# Fitting a helical minibinder to muconolactone delta-isomerase

The target is muconolactone delta-isomerase, a bacterial enzyme involved in breaking down aromatic compounds. The site combines the face of a helix, a neighboring strand and the loop between them, with charged residues around the edge.

Target sequence: MLFMVQMQVNLPPDMPAERADKLKADEKALAQQMQRDGKWRHLWRVAGRYANVSIFDAADNDELHQMLSALPLFPYMDIQVTALARHPSAI

Starting binder, 64 residues: GPTQDEIIEQIEEAAEAGELQRGIDLIMEAKKRFKLSDDTLLELAKLQMELVLELSAARRAAGQ

All structures and binding effects here are predicted by computation, not measured in a lab.

The binder lays its third helix across the target's His65, Leu68, Phe74 and Val81, while its second helix reaches toward target Met77 and Asp78. Each round makes one substitution in the parent, meaning the best design so far, and is judged against it.

## Around the target's Phe74 loop

Round 1 tries K46L, which ranks far worse. Binder Lys46, on the third helix, only grazes target His65 and Phe74, yet with leucine the model finds no reliable placement for the binder. Such light contacts do not explain so large a loss.

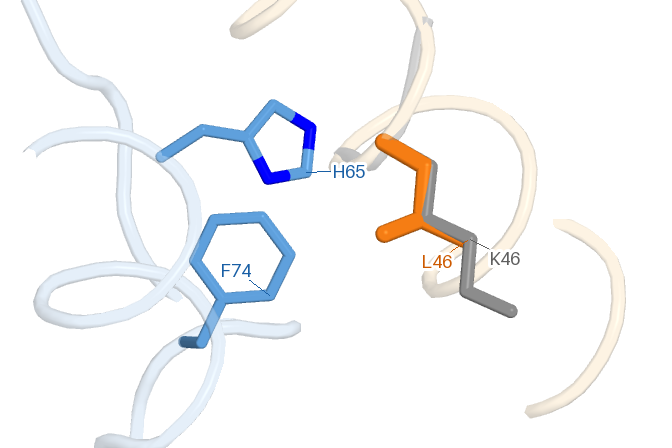
K46L laid onto the parent's pose, with the old side chain gray, the new one orange, and target His65 and Phe74 blue. In every panel, a dashed line is a polar contact in that particular model; a bond that most other predictions lack is treated as absent in the text.

Round 2, A45S, comes out ahead in the prediction and becomes the parent. Binder Ala45 rests against target Phe74 and Pro75; serine keeps the Phe74 contact and hydrogen-bonds to the Pro75 backbone. A small hydroxyl probably suits this loop because it reaches the backbone without crowding it.

The binder's neighboring residues adjust too. Lys31 trades its salt bridge with target Asp78 for a bond to the Pro75 backbone, Leu41 replaces Leu42 against that proline, and the backbone of Lys46 bonds to target His65.

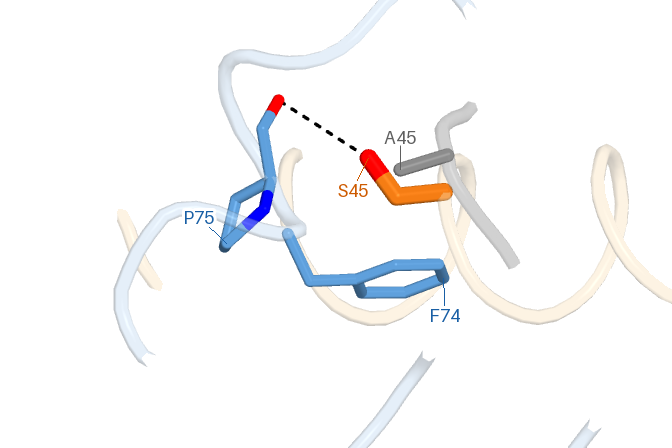
A45S beside target Phe74 and Pro75.

In round 3, K31A is strongly disfavored by the calculation. From the second helix, binder Lys31 hydrogen-bonds to the backbone of target Pro75 and Met77. Alanine has neither the reach nor a side-chain donor, which may be why no convincing complex emerges.

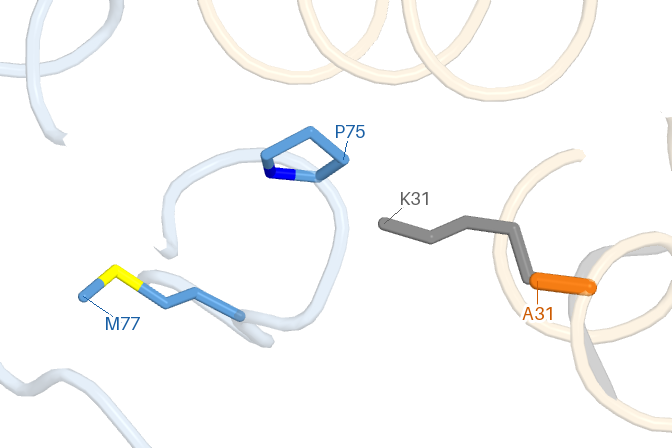
K31A overlaid on the parent's pose, with target Pro75 and Met77.

## The helix face around target His65

Round 4 brings E50R, and the ranking stays about level. Binder Glu50 only brushes target His65, and arginine finds no consistent partner, although the binder adopts a different pose. The parent keeps glutamate.

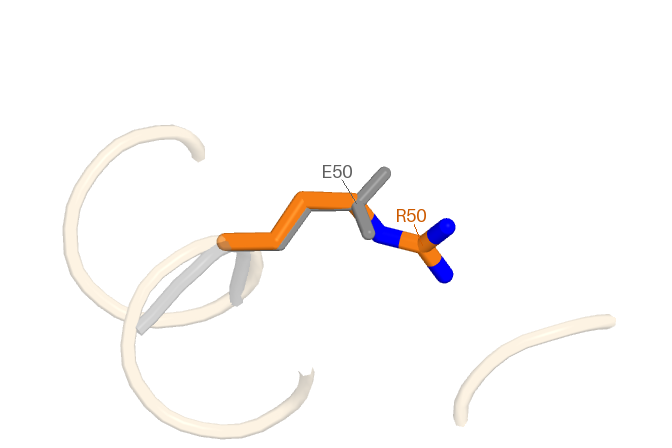
E50R with the parent laid onto the new pose, and no target residue near enough to draw.

With M49N in round 5, the design is much less likely to bind, by the model. Binder Met49 sits among target His65, Leu68, Phe74 and Ile79, whereas the asparagine variant cannot be placed with confidence. A short polar amide is presumably a poor match for this mostly greasy patch.

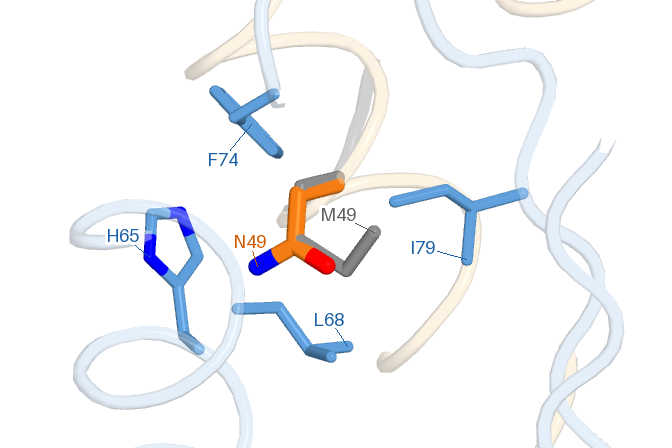
M49N on the parent's pose, among target His65, Leu68, Phe74 and Ile79.

Round 6 tests L53V, and the modelled interface deteriorates sharply. Binder Leu53 nestles against target Asn61, Leu64, His65 and Val81, and its backbone bonds to Asn61. Valine retains only the packing with Asn61 and His65, suggesting that it is too short. The salt bridge from binder Asp38 to target Arg19 also goes, as does the bond from binder Lys46 to His65.

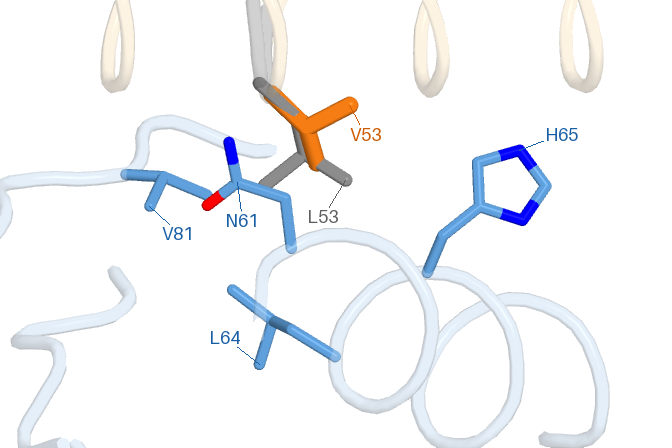
L53V with target Asn61, Leu64, His65 and Val81.

Round 7, M49L, ranks far better and is carried forward. Leucine keeps methionine's contacts with target His65, Leu68 and Phe74 but gives up Ile79, while binder Lys46 now leans on Phe74. Leucine is hydrophobic, unlike asparagine, and less flexible than methionine, so it may fill the patch with less loss of freedom. Touching more residues is evidently not the same as fitting better.

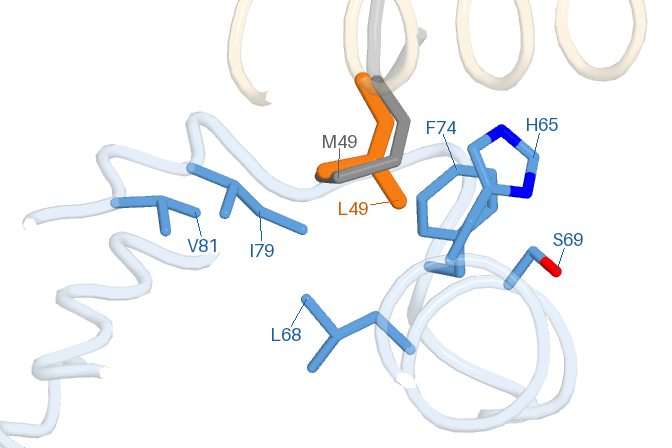
M49L surrounded by target His65, Leu68, Phe74 and Ile79.

Round 8 applies E50R to this new parent, with essentially no change in rank. Where glutamate skims target His65, arginine now lies against it and forms a salt bridge with target Asp62. Binder Lys31 loses its bond to target Met77, however, which might offset any gain. The substitution is not kept.

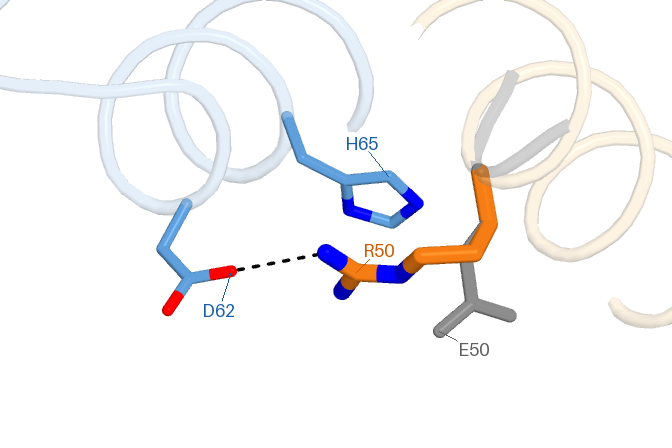
E50R next to target Asp62 and His65.

## The loop backbone and its flanks

Round 9 introduces S45Q, which falls behind in the prediction. Serine bonds to the backbone of target Pro75; glutamine instead bonds to the backbone of Phe74 and Met77 while touching Phe74 and Pro75. Binder Lys31 loses its own bond to Met77, so the longer side chain may be competing with it.

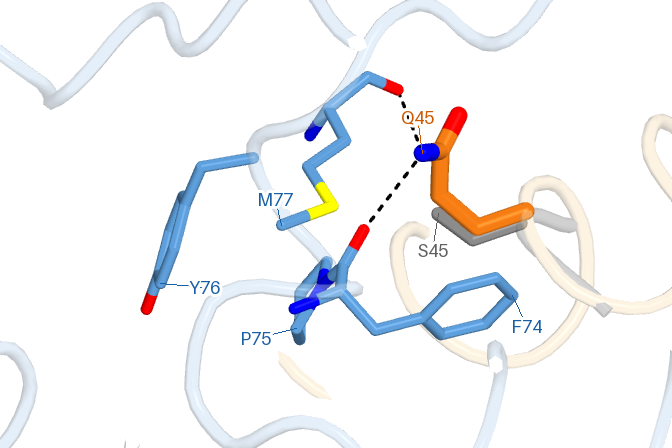
S45Q along target Phe74, Pro75, Tyr76 and Met77.

K31M, in round 10, ranks far worse. The parent's lysine bonds to the backbone of target Pro75 and Met77, and with methionine the binder has no dependable pose. Since methionine offers similar length without the amino group, reach alone appears insufficient.

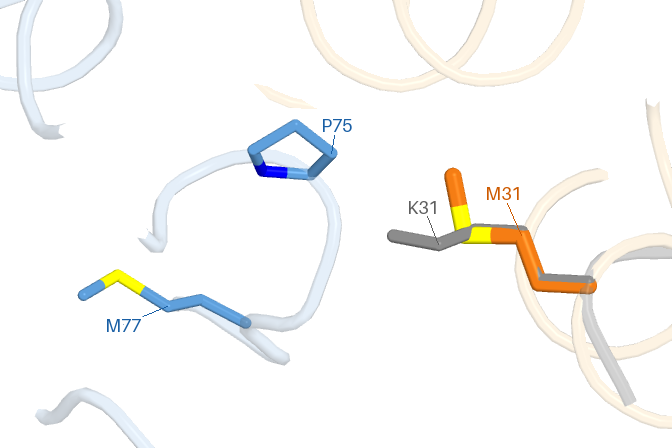
K31M superimposed on the parent's pose, near target Pro75 and Met77.

Round 11 makes L53Q, and the calculation disfavors it heavily. Leucine's fit against target Asn61, Leu64, His65 and Val81 gives way to an uncertain placement of the whole binder. The likely problem is burying a polar amide against the nonpolar Leu64 and Val81.

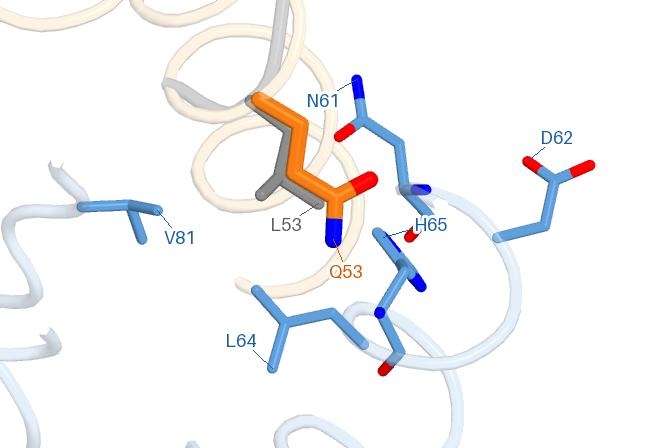
L53Q on the parent's pose, with target Asn61, Leu64, His65 and Val81.

In round 12, M28R improves the modelled interface and joins the parent. Binder Met28, on the second helix, lies against target Asp78. Arginine preserves that contact and adds a salt bridge. The gain plausibly comes from giving Asp78 a positive partner again, since binder Lys31 left that role in round 2.

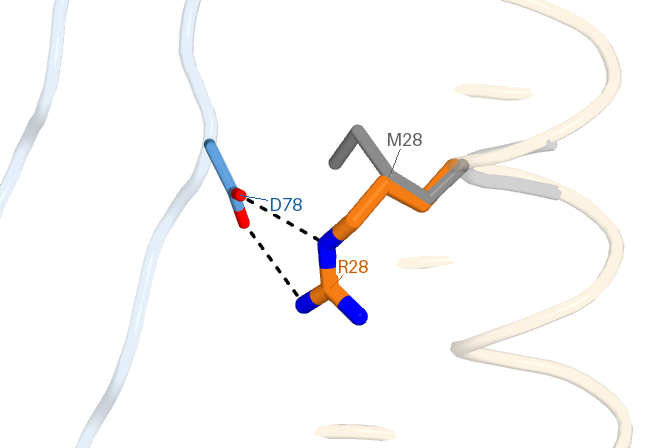
M28R facing target Asp78.

## Across the binder's second and third helices

Round 13, L53F, comes out far behind in the prediction. Phenylalanine keeps leucine's contacts with target Asn61, Leu64, His65 and Val81, but there are losses elsewhere. Binder Lys46 no longer bonds to target His65, and binder Ser56 loses its contact with target Val81 and its bond to the Ala83 backbone. The bulky ring may wedge the helix out of position.

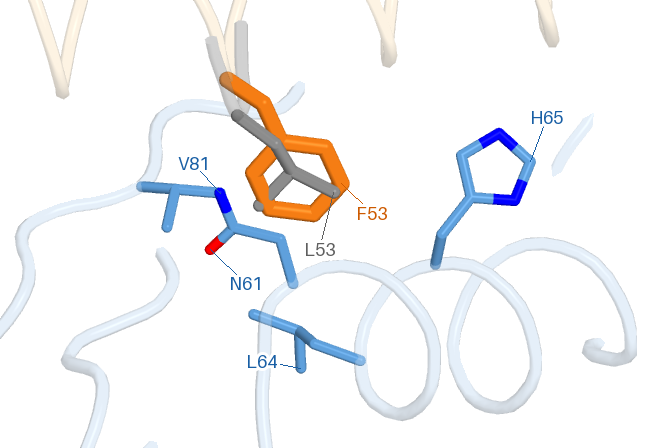
L53F amid target Asn61, Leu64, His65 and Val81.

Round 14 returns to E50R, now alongside binder Arg28, and the calculation has no real preference. Arginine again turns a glancing contact with target His65 into packing and pairs with target Asp62. No contact is lost elsewhere this time, so that salt bridge seems simply to be worth little. Glu50 stays.

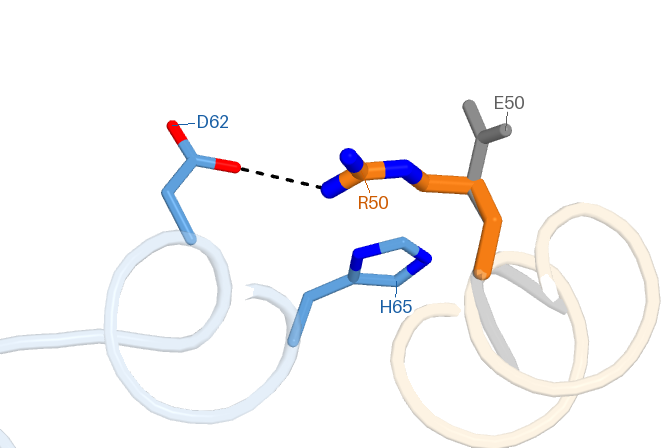
E50R with target Asp62 and His65.

Round 15 tries K31G, leaving the design much less likely to bind, by the model. Glycine removes the side chain that bonds to target Pro75 and Met77, and no trustworthy pose results. It may also loosen the helix, but the missing amino group is the explanation that fits alanine and methionine as well.

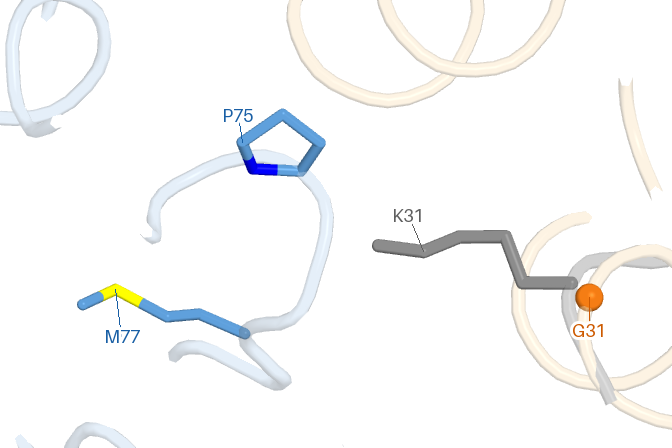
K31G laid onto the parent's pose, beside target Pro75 and Met77.

With K46P in round 16, the modelled interface deteriorates greatly. Proline keeps the backbone bond to target His65 and the contact with Phe74, but lacks lysine's packing against His65, and binder Leu42 parts from Phe74. Proline may distort the helix, though leucine also fares badly here, so something about lysine itself probably matters.

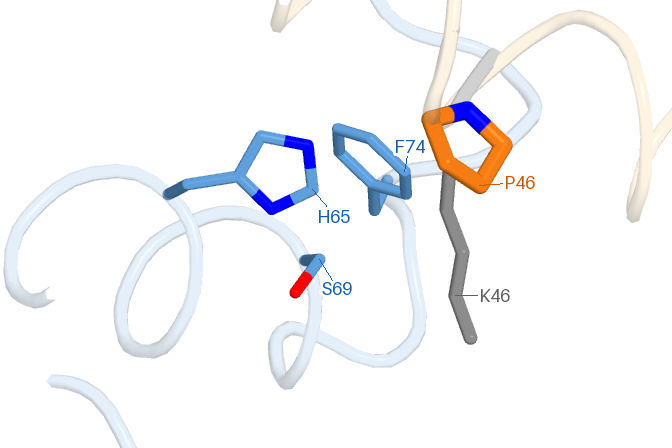
K46P near target His65, Ser69 and Phe74.

## The far end and middle of the third helix

Round 17, A57T, ranks about the same as the parent. Binder Ala57 hardly reaches target Asn61, while threonine hydrogen-bonds to it. A bond at the rim may do little more than replace one with water. Alanine is retained.

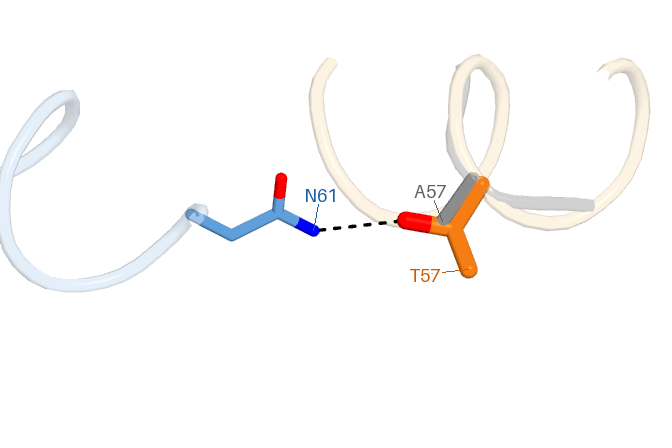
A57T beside target Asn61.

In round 18, S45N is disfavored by the calculation. Asparagine keeps serine's contacts, adds bonds to the backbone of target Phe74 and Met77, and presses against Pro75. Meanwhile, binder Lys31 loses its bond to Pro75. As with glutamine, the amide seems to gain its bonds at the lysine's expense.

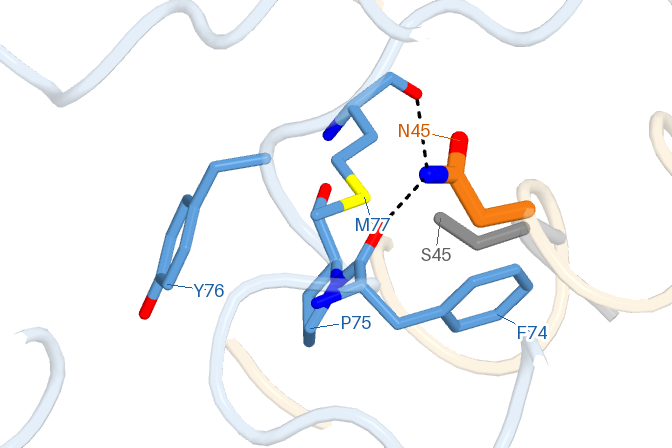
S45N along target Phe74, Pro75, Tyr76 and Met77.

Round 19 tests R60M, and the prediction hardly moves. Binder Arg60 touches target Ala83, whereas methionine touches target Met1, and binder Ser56 slips off target Val81. This end of the helix appears tolerant, and the parent is unchanged.

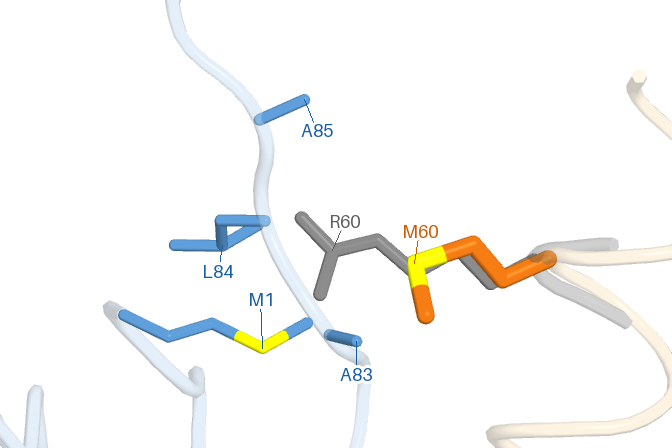
R60M with target Met1, Ala83, Leu84 and Ala85.

## The interface as a whole

The best design is A45S+M49L+M28R, the parent since round 12. It ranks far better than the starting binder, and its interface is predicted with confidence.

Final sequence: GPTQDEIIEQIEEAAEAGELQRGIDLIREAKKRFKLSDDTLLELSKLQLELVLELSAARRAAGQ

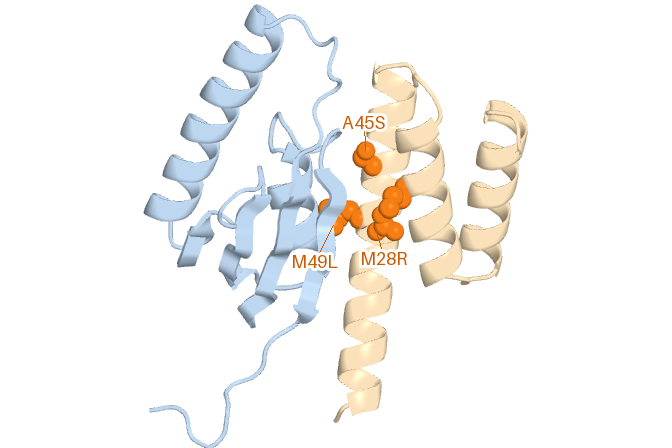
The final complex, with the target pale blue, the binder pale orange and the side chains of A45S+M49L+M28R as orange spheres.

The predictions favor a closely sized hydrophobic center, with binder Leu49 against target His65, Leu68 and Phe74, and binder Leu53 reaching target Leu64 and Val81. At the target's loop, they favor backbone hydrogen bonds from binder Lys31, with a small serine at 45 alongside. They also favor lysine at binder position 46 and arginine at 28, opposite target Asp78.

Other contacts are present but untested by substitution. Binder Lys35 and Asp38 pair with target Asp14 and Arg19 respectively, binder Leu41 and Leu42 cover the loop, and binder Val52 and Ser56 follow the strand.

By these calculations, the things to avoid in the binder are polar amides at 49 or 53, a shorter or bulkier side chain at 53, loss of the amino group at 31, amides at 45, and leucine or proline at 46. The substitutions tried at 50, 57 and 60 make little difference, even when they add a hydrogen bond or salt bridge.